Designing an antibody Fv against a putative bacterial zinc ribbon domain-containing protein

Target sequence: MSEHICQSCGMPMDSEDFGTDADGAKNKEYCHYCFKKGKFTEDVSLEAFIEQSLPFFLKEAKTTEEEARKQLQQFFPMLRRWKKKI

Starting Fv: VH: QVQLVQSGAEVKETGESLNISCKVSGNSSTDYYISWVRQMPGNGLEWMGRIRSSSGNTNYRPSFQGHVTISADKSTSTAYLQWRSLKASDTAMYYCAREPKGRPGSALSARDGIIWGQGTMVTVSS VL: EIVMTQSPLTLPVTPGAPASISCRSSQSYVNDVGILFFDWYLQKPGQSPQLLIYLVSNRASGVPDRFSGSGSGTDFTLKISRVEAEDVGVYYCMQSLGGWDFGQGTRLEIK

Here is the predicted structure of the unmutated complex.
Amino acid sequence: MSEHICQSCGMPMDSEDFGTDADGAKNKEYCHYCFKKGKFTEDVSLEAFIEQSLPFFLKEAKTTEEEARKQLQQFFPMLRRWKKKI
Amino acid sequence: QVQLVQSGAEVKETGESLNISCKVSGNSSTDYYISWVRQMPGNGLEWMGRIRSSSGNTNYRPSFQGHVTISADKSTSTAYLQWRSLKASDTAMYYCAREPKGRPGSALSARDGIIWGQGTMVTVSS
Amino acid sequence: EIVMTQSPLTLPVTPGAPASISCRSSQSYVNDVGILFFDWYLQKPGQSPQLLIYLVSNRASGVPDRFSGSGSGTDFTLKISRVEAEDVGVYYCMQSLGGWDFGQGTRLEIK
């Protein structure tokens, strides 16, 4: 069994979480919070995206802001949106 | 703080129906799953299935498909586990657990953010 | 469905001694980001399960540093460097991507 992981925010996705391509077709790489109508909903740097993500991350996590930032700094670069191109 | 409070212990007979509940309280404005986990006496944990709070969509472990019904009421933030006809083998402790679903980073916070209910003991006599 | 197989199923330990619990998955379940959604839980007597280790090696909030997790592929290990009386309970490994699959549990006992 496999599950899709949003390549922008790292959210595990089922079919109701998928984003949309420009033609409205479901996109299985990115979630609907991150990707609509073929475009990312926010055009920001990785660093800005991490900072924007912290309030949502901390709302449910039992950790400090400092530790949460470290976790996202380690995790998000593994995702296709944020990977450095070779 | 999010809390999951389950309905009280049940003593039932085979063939009876049953509905047990799991109420989510606290600051829970984000989307989430409620999973049900069975623990038969002296045995390990078995995931039964889950429901998505926003949509009501369910996923079941195949061995539980058709044997129980998982449902939810959005207006009360309550999930349910239901049997139409109990069997003696349904005697177990039943836990609910909430897994956060949400915005960016939720994969990591969903791990550390899982909250468990206190359990509901169901005893089914023949 | 992924079968998670724990060893040993019962682990008697002298207080202060180290303990090690193994878990093997029936297949590799690495997702498309290379992350293993593998966790360890402890269920103390009369309590709900509590998270110890998530994503193979990260300690959950409030978990003492005597607990550590490691592993890759299909083989995973939980270690307790010095067992204390409060560590008694049943330890479960779990894969947590999508539906959950638990190991059968390891009862840690003080002898």

H: and L: mark the antibody's heavy and light chains, and unprefixed residues are the target's. Numbering is sequential along each chain.

The site combines a hydrophobic helical surface (Phe49, Phe56, Phe57, Leu72, Phe75), a loop spanning Cys9 to Pro12, and several acidic residues. CDR-H3 lies against the helices and loop, CDR-H2 meets Asp14, Glu16 and Asp17, and CDR-L1 reaches Ile5 and Phe75. All structures and outcomes here are computed predictions, untested by experiment.

1. What does H:p.Arg52Tyr + H:p.Gly105Val + H:p.Ser109Leu + L:p.Gln27Phe do? H:Arg52 forms salt bridges with Asp14 and Asp17, H:Gly105 bonds to Cys9's backbone, H:Ser109 touches Phe57, and L:Gln27 grazes Met1. Computed binding goes down, so the start remains the working design. H:Val105 bonds to Met11 instead, and H:Leu109 adds Glu60 and Ala61. H:Tyr52 loses both salt bridges, a plausible cost beside this acidic patch.

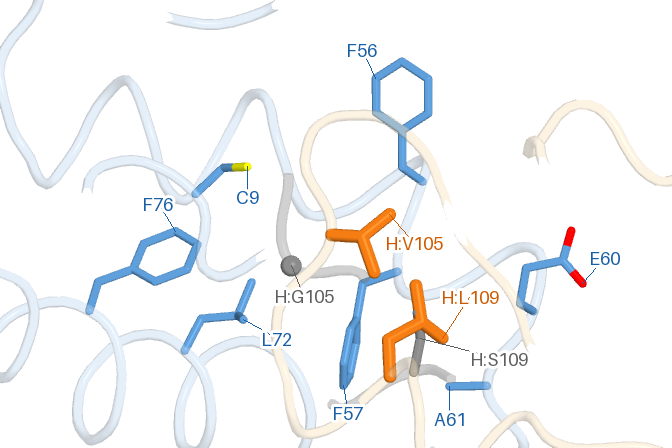
H:p.Gly105Val + H:p.Ser109Leu near Cys9, Phe57 and Glu60, with old side chains gray, new ones orange and target residues blue. Throughout, dashed lines are the polar contacts of just the one model drawn; only those that persist from model to model count as bonds in the text.

2. H:Leu108 contacts Phe57, Gln71 and Phe75, L:Ile35 contacts Phe75 and Met78, and L:Tyr54 hydrogen-bonds to Gln71. How does H:p.Leu108Ile + L:p.Ile35Leu + L:p.Tyr54Phe fare? It is predicted to be tolerated, but is not kept. H:Ile108 retains the same partners, while the light chain's lost Met78 contact and Gln71 bond appear dispensable.

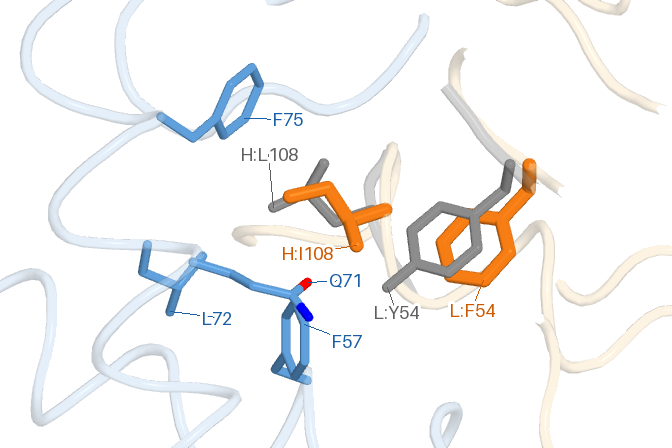
H:p.Leu108Ile + L:p.Tyr54Phe beside Phe57, Gln71 and Phe75.

3. What follows from H:p.Ser109Ile + L:p.Asn31Ser, where the old residues touch Phe57 and Ile5 respectively? Computed binding is about unchanged, and the working design stands. H:Ile109 still meets only Phe57, and L:Ser31 leaves Ile5. A new salt bridge from H:Arg50 to Glu3 may offset the lost packing.

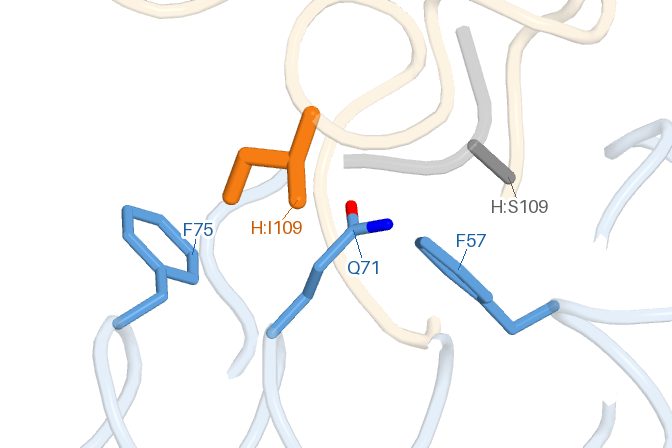
H:p.Ser109Ile near Phe57, with the old binder overlaid on the new pose.

4. H:Asn57 hydrogen-bonds to Glu16, and L:Val33 brushes Ile5, Gln7, Met78 and Leu79. Does H:p.Asn57His + L:p.Val33Ile matter? The pair is predicted to be harmless, and is not adopted. H:His57 loses the bond while L:Ile33 settles against Ile5, perhaps an even trade.

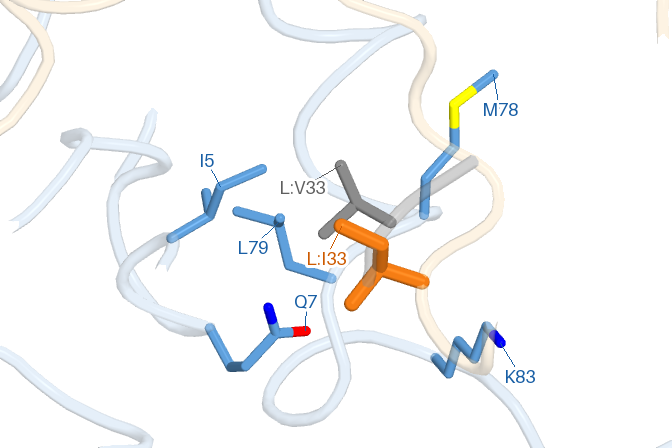
L:p.Val33Ile among Ile5, Gln7, Met78 and Leu79.

5. What about H:p.Pro104Tyr + H:p.Gly105Ala + L:p.Asn31Ser? H:Pro104 rests on Cys9 and Ser53, H:Gly105 bonds to Cys9's backbone, and L:Asn31 touches Ile5. The result is superior by the score and becomes the working design. H:Tyr104 lies against Phe49, Ser53 and Phe56 and hydrogen-bonds to Gln52. H:Ala105 keeps the backbone bond and adds Phe57 and Phe75. Fuller coverage of the aromatic surface probably explains the gain, since L:Ser31 only skims Ile5, though no substitution is tested alone.

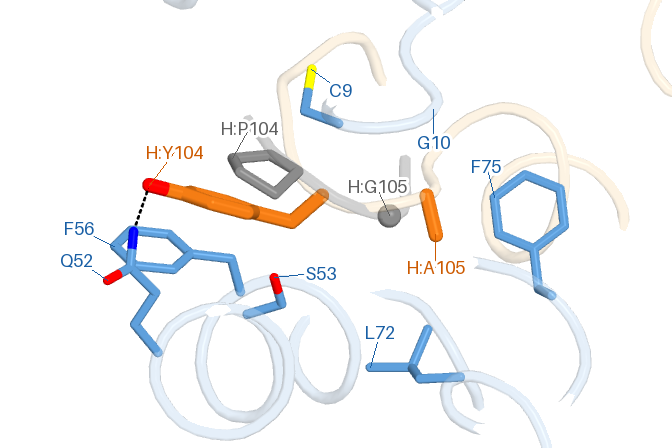
H:p.Pro104Tyr + H:p.Gly105Ala with Cys9, Gln52, Phe56 and Phe75.

6. H:Ala107 touches Ile5 and Pro12 and bonds to Gly10's backbone, while L:Ile35 touches Phe75. What comes of H:p.Ala107Pro + L:p.Ile35Phe? Computed binding goes up, and both carry forward. H:Pro107 trades the bond for packing against Gly10 and Phe75, and neighbouring H:Leu108 gains Gln71 and Leu72. L:Phe35 has no lasting contact. Proline may stiffen CDR-H3 in a shape that suits the helix.

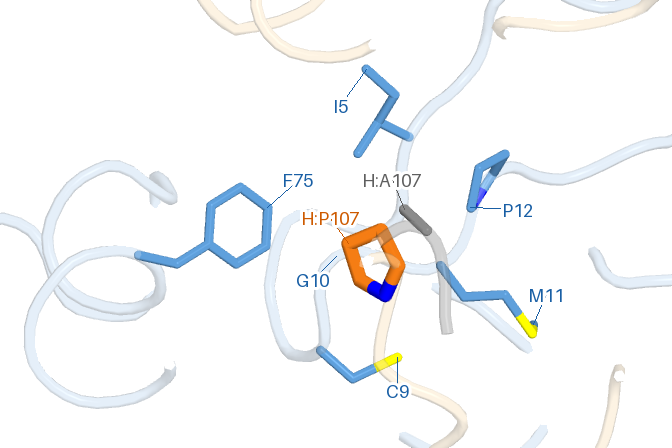
H:p.Ala107Pro beside Gly10, Pro12 and Phe75.

7. How does H:p.Ser109Val + L:p.Phe38Leu compare, given that H:Ser109 touches Phe57 and L:Phe38 has no stable target partner? It is predicted to be harmful and is dropped. H:Val109 adds Glu60 and Ala61, but H:Tyr104 loses a hydrogen bond to Glu42 and H:Leu108 leaves Leu72. L:Leu38 also stays off the target, so it may alter how the loops are supported.

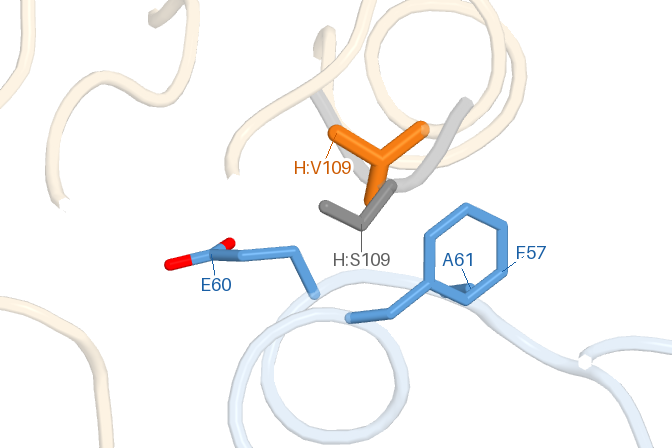
H:p.Ser109Val with Phe57, Glu60 and Ala61.

8. H:Ser55 bonds to Glu16, H:Ser109 touches Phe57, and L:Tyr54 bonds to Gln71, which L:Asn58 grazes. What does H:p.Ser55Gly + H:p.Ser109Gly + L:p.Tyr54Trp + L:p.Asn58Asp do? Computed binding goes down sharply, and the set is discarded. Both hydrogen bonds vanish, H:Gly109 hardly reaches Phe57, and L:Asp58 sits clear of the target. The glycines may also loosen their loops.

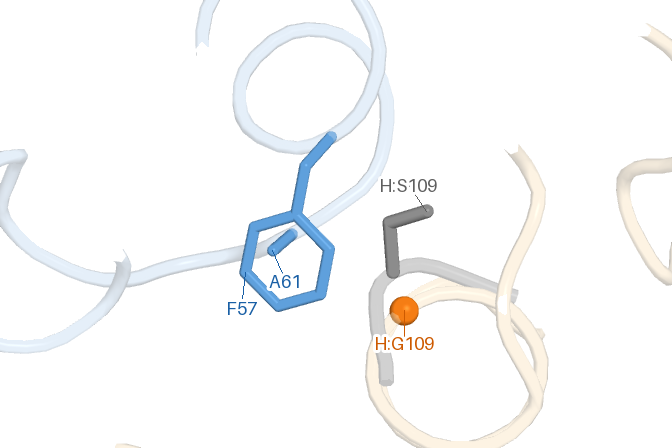
H:p.Ser109Gly near Phe57 and Ala61.

9. What happens with L:p.Val33Ile + L:p.Phe35Ile? L:Val33 now contacts Ile5 and Met78, while L:Phe35 lacks a regular partner. The variant is inferior by the score and is set aside. L:Ile35 regains Phe75, but L:Ile33 makes only glancing contacts, L:Leu36 leaves Phe75, and L:Asp32 loses a salt bridge to Lys83. CDR-L1 seems to give up more than it gains.

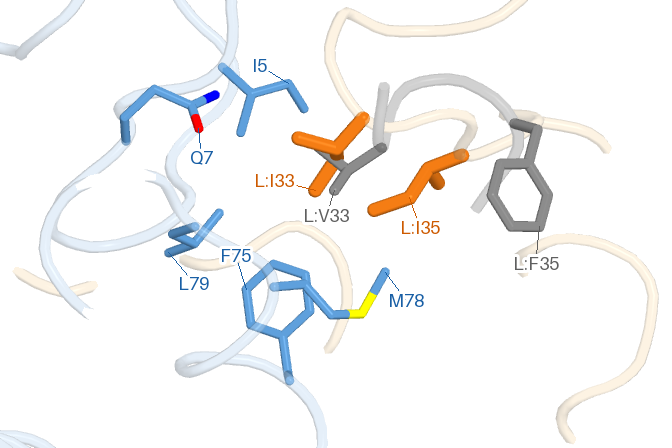
L:p.Val33Ile + L:p.Phe35Ile near Ile5, Phe75 and Met78.

10. H:Leu108 contacts Phe57, Gln71 and Leu72, and L:Gly98 in CDR-L3 brushes Met1 and Ser2. Where does H:p.Leu108Ala + L:p.Gly98Arg lead? By the model it is about as likely to bind, and the working design stays. H:Ala108 keeps only Phe57, while L:Arg98 forms a salt bridge with Glu3 that may compensate.

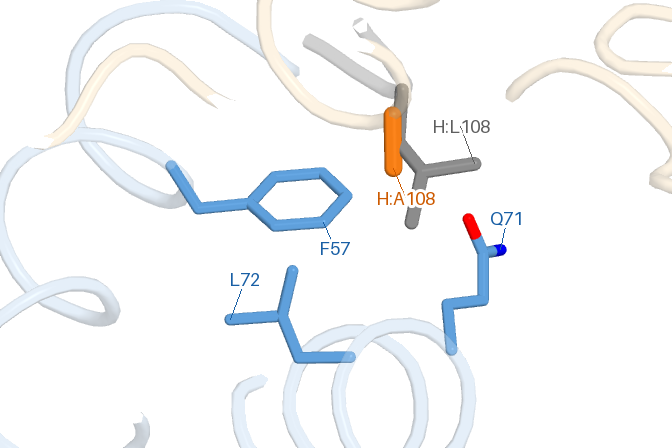
H:p.Leu108Ala with Phe57, Gln71 and Leu72.

11. What of H:p.Ser109Val + H:p.Ala110Gln + L:p.Val33Ile + L:p.Phe35Ile? H:Ser109 touches Phe57, L:Val33 touches Ile5 and Met78, and the other two lack stable contacts. The combination is predicted to be advantageous and is adopted. H:Val109 spans Phe56, Phe57 and Glu60, H:Gln110 reaches Pro12, and L:Ile35 meets Phe75. H:Pro100 and H:Ala105 also close onto Phe56. The light-chain pair alone was unfavorable in round 9, so the heavy-chain pair jointly makes the difference, probably through snugger CDR-H3 packing.

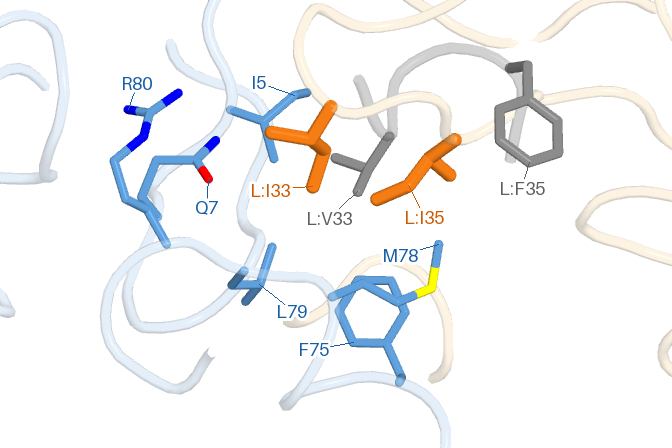
L:p.Val33Ile + L:p.Phe35Ile beside Gln7, Phe75, Met78 and Leu79.

12. H:Val109 contacts Phe56, Phe57 and Glu60, and L:Phe37 contacts Ile5 and Pro12. How does H:p.Val109Leu + L:p.Phe37Tyr fare? It is predicted to be very damaging and is rejected. H:Leu109, H:Pro100 and H:Ala105 all lose Phe56, and L:Tyr37 only skims its partners. Leucine's shape, tyrosine's hydroxyl, or both may disturb a close hydrophobic fit.

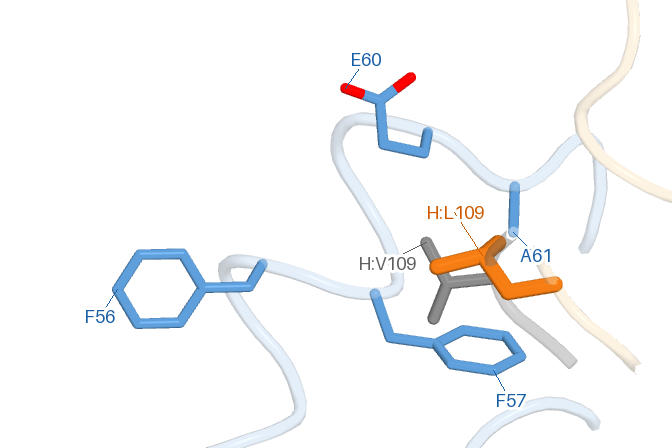
H:p.Val109Leu with Phe56, Phe57 and Glu60.

13. What does H:p.Ser28Gln + H:p.Tyr104Leu + H:p.Asp112Thr bring? H:Ser28 grazes Lys59, H:Asp112 touches Ala61, and H:Tyr104 bonds to Glu42 while lying against Phe49, Gln52, Ser53 and Phe56. The variant is far inferior by the score and is not kept. H:Gln28 still grazes Lys59, H:Thr112 leaves Ala61, and H:Leu104 retains only the phenylalanines. Losing tyrosine's ring and hydroxyl is a likely contributor.

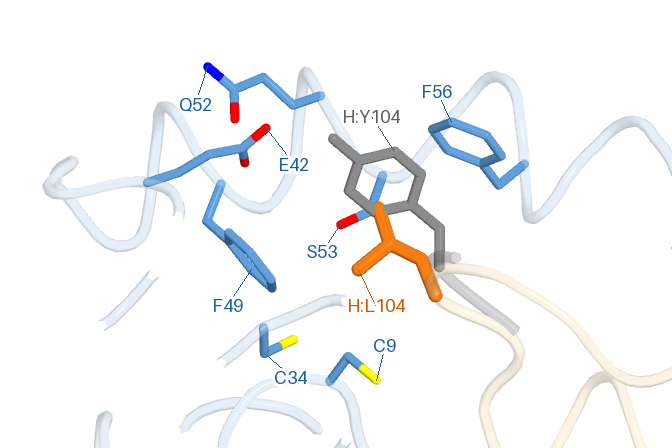
H:p.Tyr104Leu among Glu42, Phe49, Gln52 and Phe56.

14. H:Asp31 brushes Tyr33, H:Val109 contacts Phe56, Phe57 and Glu60, and L:Gly98 brushes Glu3. What follows H:p.Asp31Phe + H:p.Val109Tyr + L:p.Gly98Asn? The model finds it much less likely to bind, so the working design stands. H:Phe31 gains Met11 and L:Asn98 stays marginal. H:Tyr109 swaps Phe56 for Ala61, while other CDR-H3 residues lose Phe56 or Phe57, suggesting that the large ring displaces the loop.

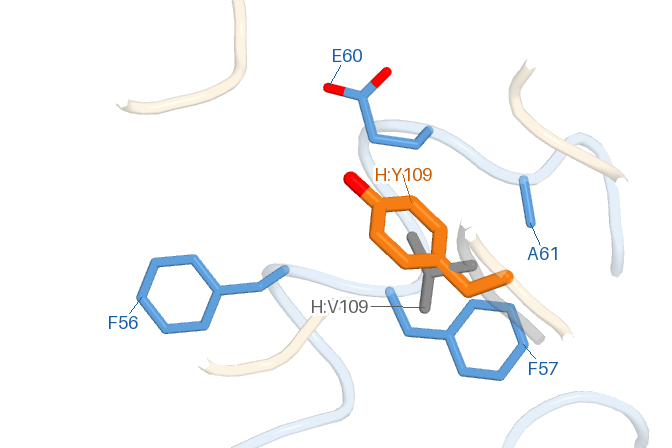
H:p.Val109Tyr beside Phe56, Phe57 and Ala61.

15. How does H:p.Ser29Leu + H:p.Val109Ile + L:p.Leu36Asn compare? H:Ser29 grazes Phe56, Lys59 and Glu60, H:Val109 contacts Phe56, Phe57 and Glu60, and L:Leu36 has no firm partner. Computed binding goes down, and the set is dropped. H:Leu29 settles on Phe56 and Glu60, H:Ile109 keeps valine's partners, and L:Asn36 stays clear. H:Arg52 loses a salt bridge to Glu16 and H:Pro100 leaves Phe56, but with gains elsewhere the contacts give no clear explanation.

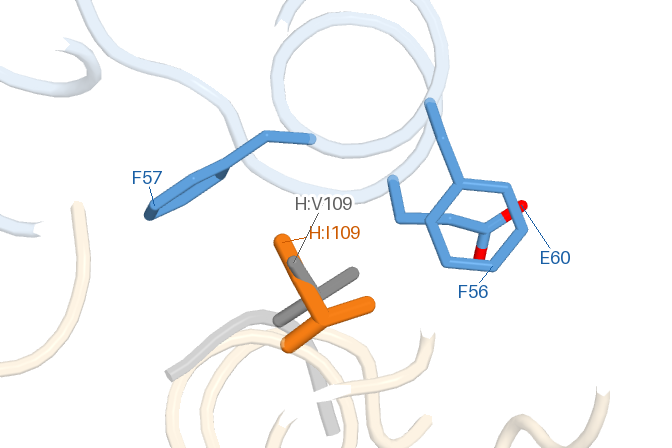
H:p.Val109Ile with Phe56, Phe57 and Glu60.

The best design comes from round 11. It is far superior to the start by the score, and its interface is confidently predicted. It carries H:p.Pro104Tyr + H:p.Gly105Ala + H:p.Ala107Pro + H:p.Ser109Val + H:p.Ala110Gln + L:p.Asn31Ser + L:p.Val33Ile.

Final Fv: VH: QVQLVQSGAEVKETGESLNISCKVSGNSSTDYYISWVRQMPGNGLEWMGRIRSSSGNTNYRPSFQGHVTISADKSTSTAYLQWRSLKASDTAMYYCAREPKGRYASPLVQRDGIIWGQGTMVTVSS VL: EIVMTQSPLTLPVTPGAPASISCRSSQSYVSDIGILFFDWYLQKPGQSPQLLIYLVSNRASGVPDRFSGSGSGTDFTLKISRVEAEDVGVYYCMQSLGGWDFGQGTRLEIK

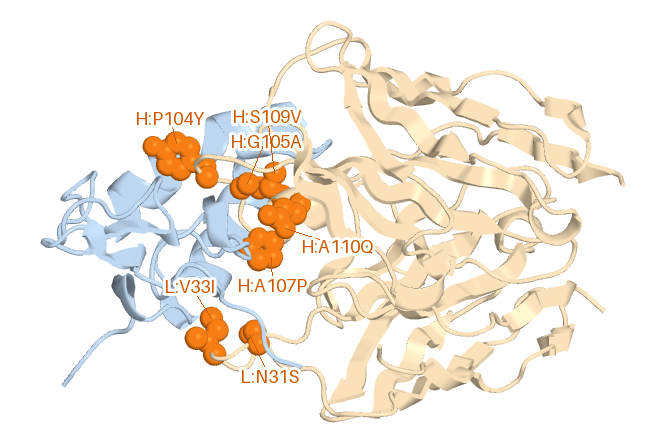
The final complex, with the target pale blue, the binder pale orange and side chains that differ from the start as orange spheres.

The predictions favor a CDR-H3 fitted closely to the target's phenylalanines: an aromatic hydrogen-bond donor at H:104, a small residue at H:105, proline at H:107, an aliphatic residue at H:108, and compact valine at H:109 paired with glutamine at H:110. Around this core, they favor keeping H:Arg52 against Asp14, Glu16 and Asp17, H:Arg98 against Glu60, and nonpolar L:Phe37 against Ile5 and Pro12.

Because substitutions came in groups, the warnings are inferences. The predictions argue against removing the charge at H:52 or the ring at H:104, placing glycine, leucine or tyrosine at H:109, and disturbing L:36 to L:38, even where those residues make no direct contact.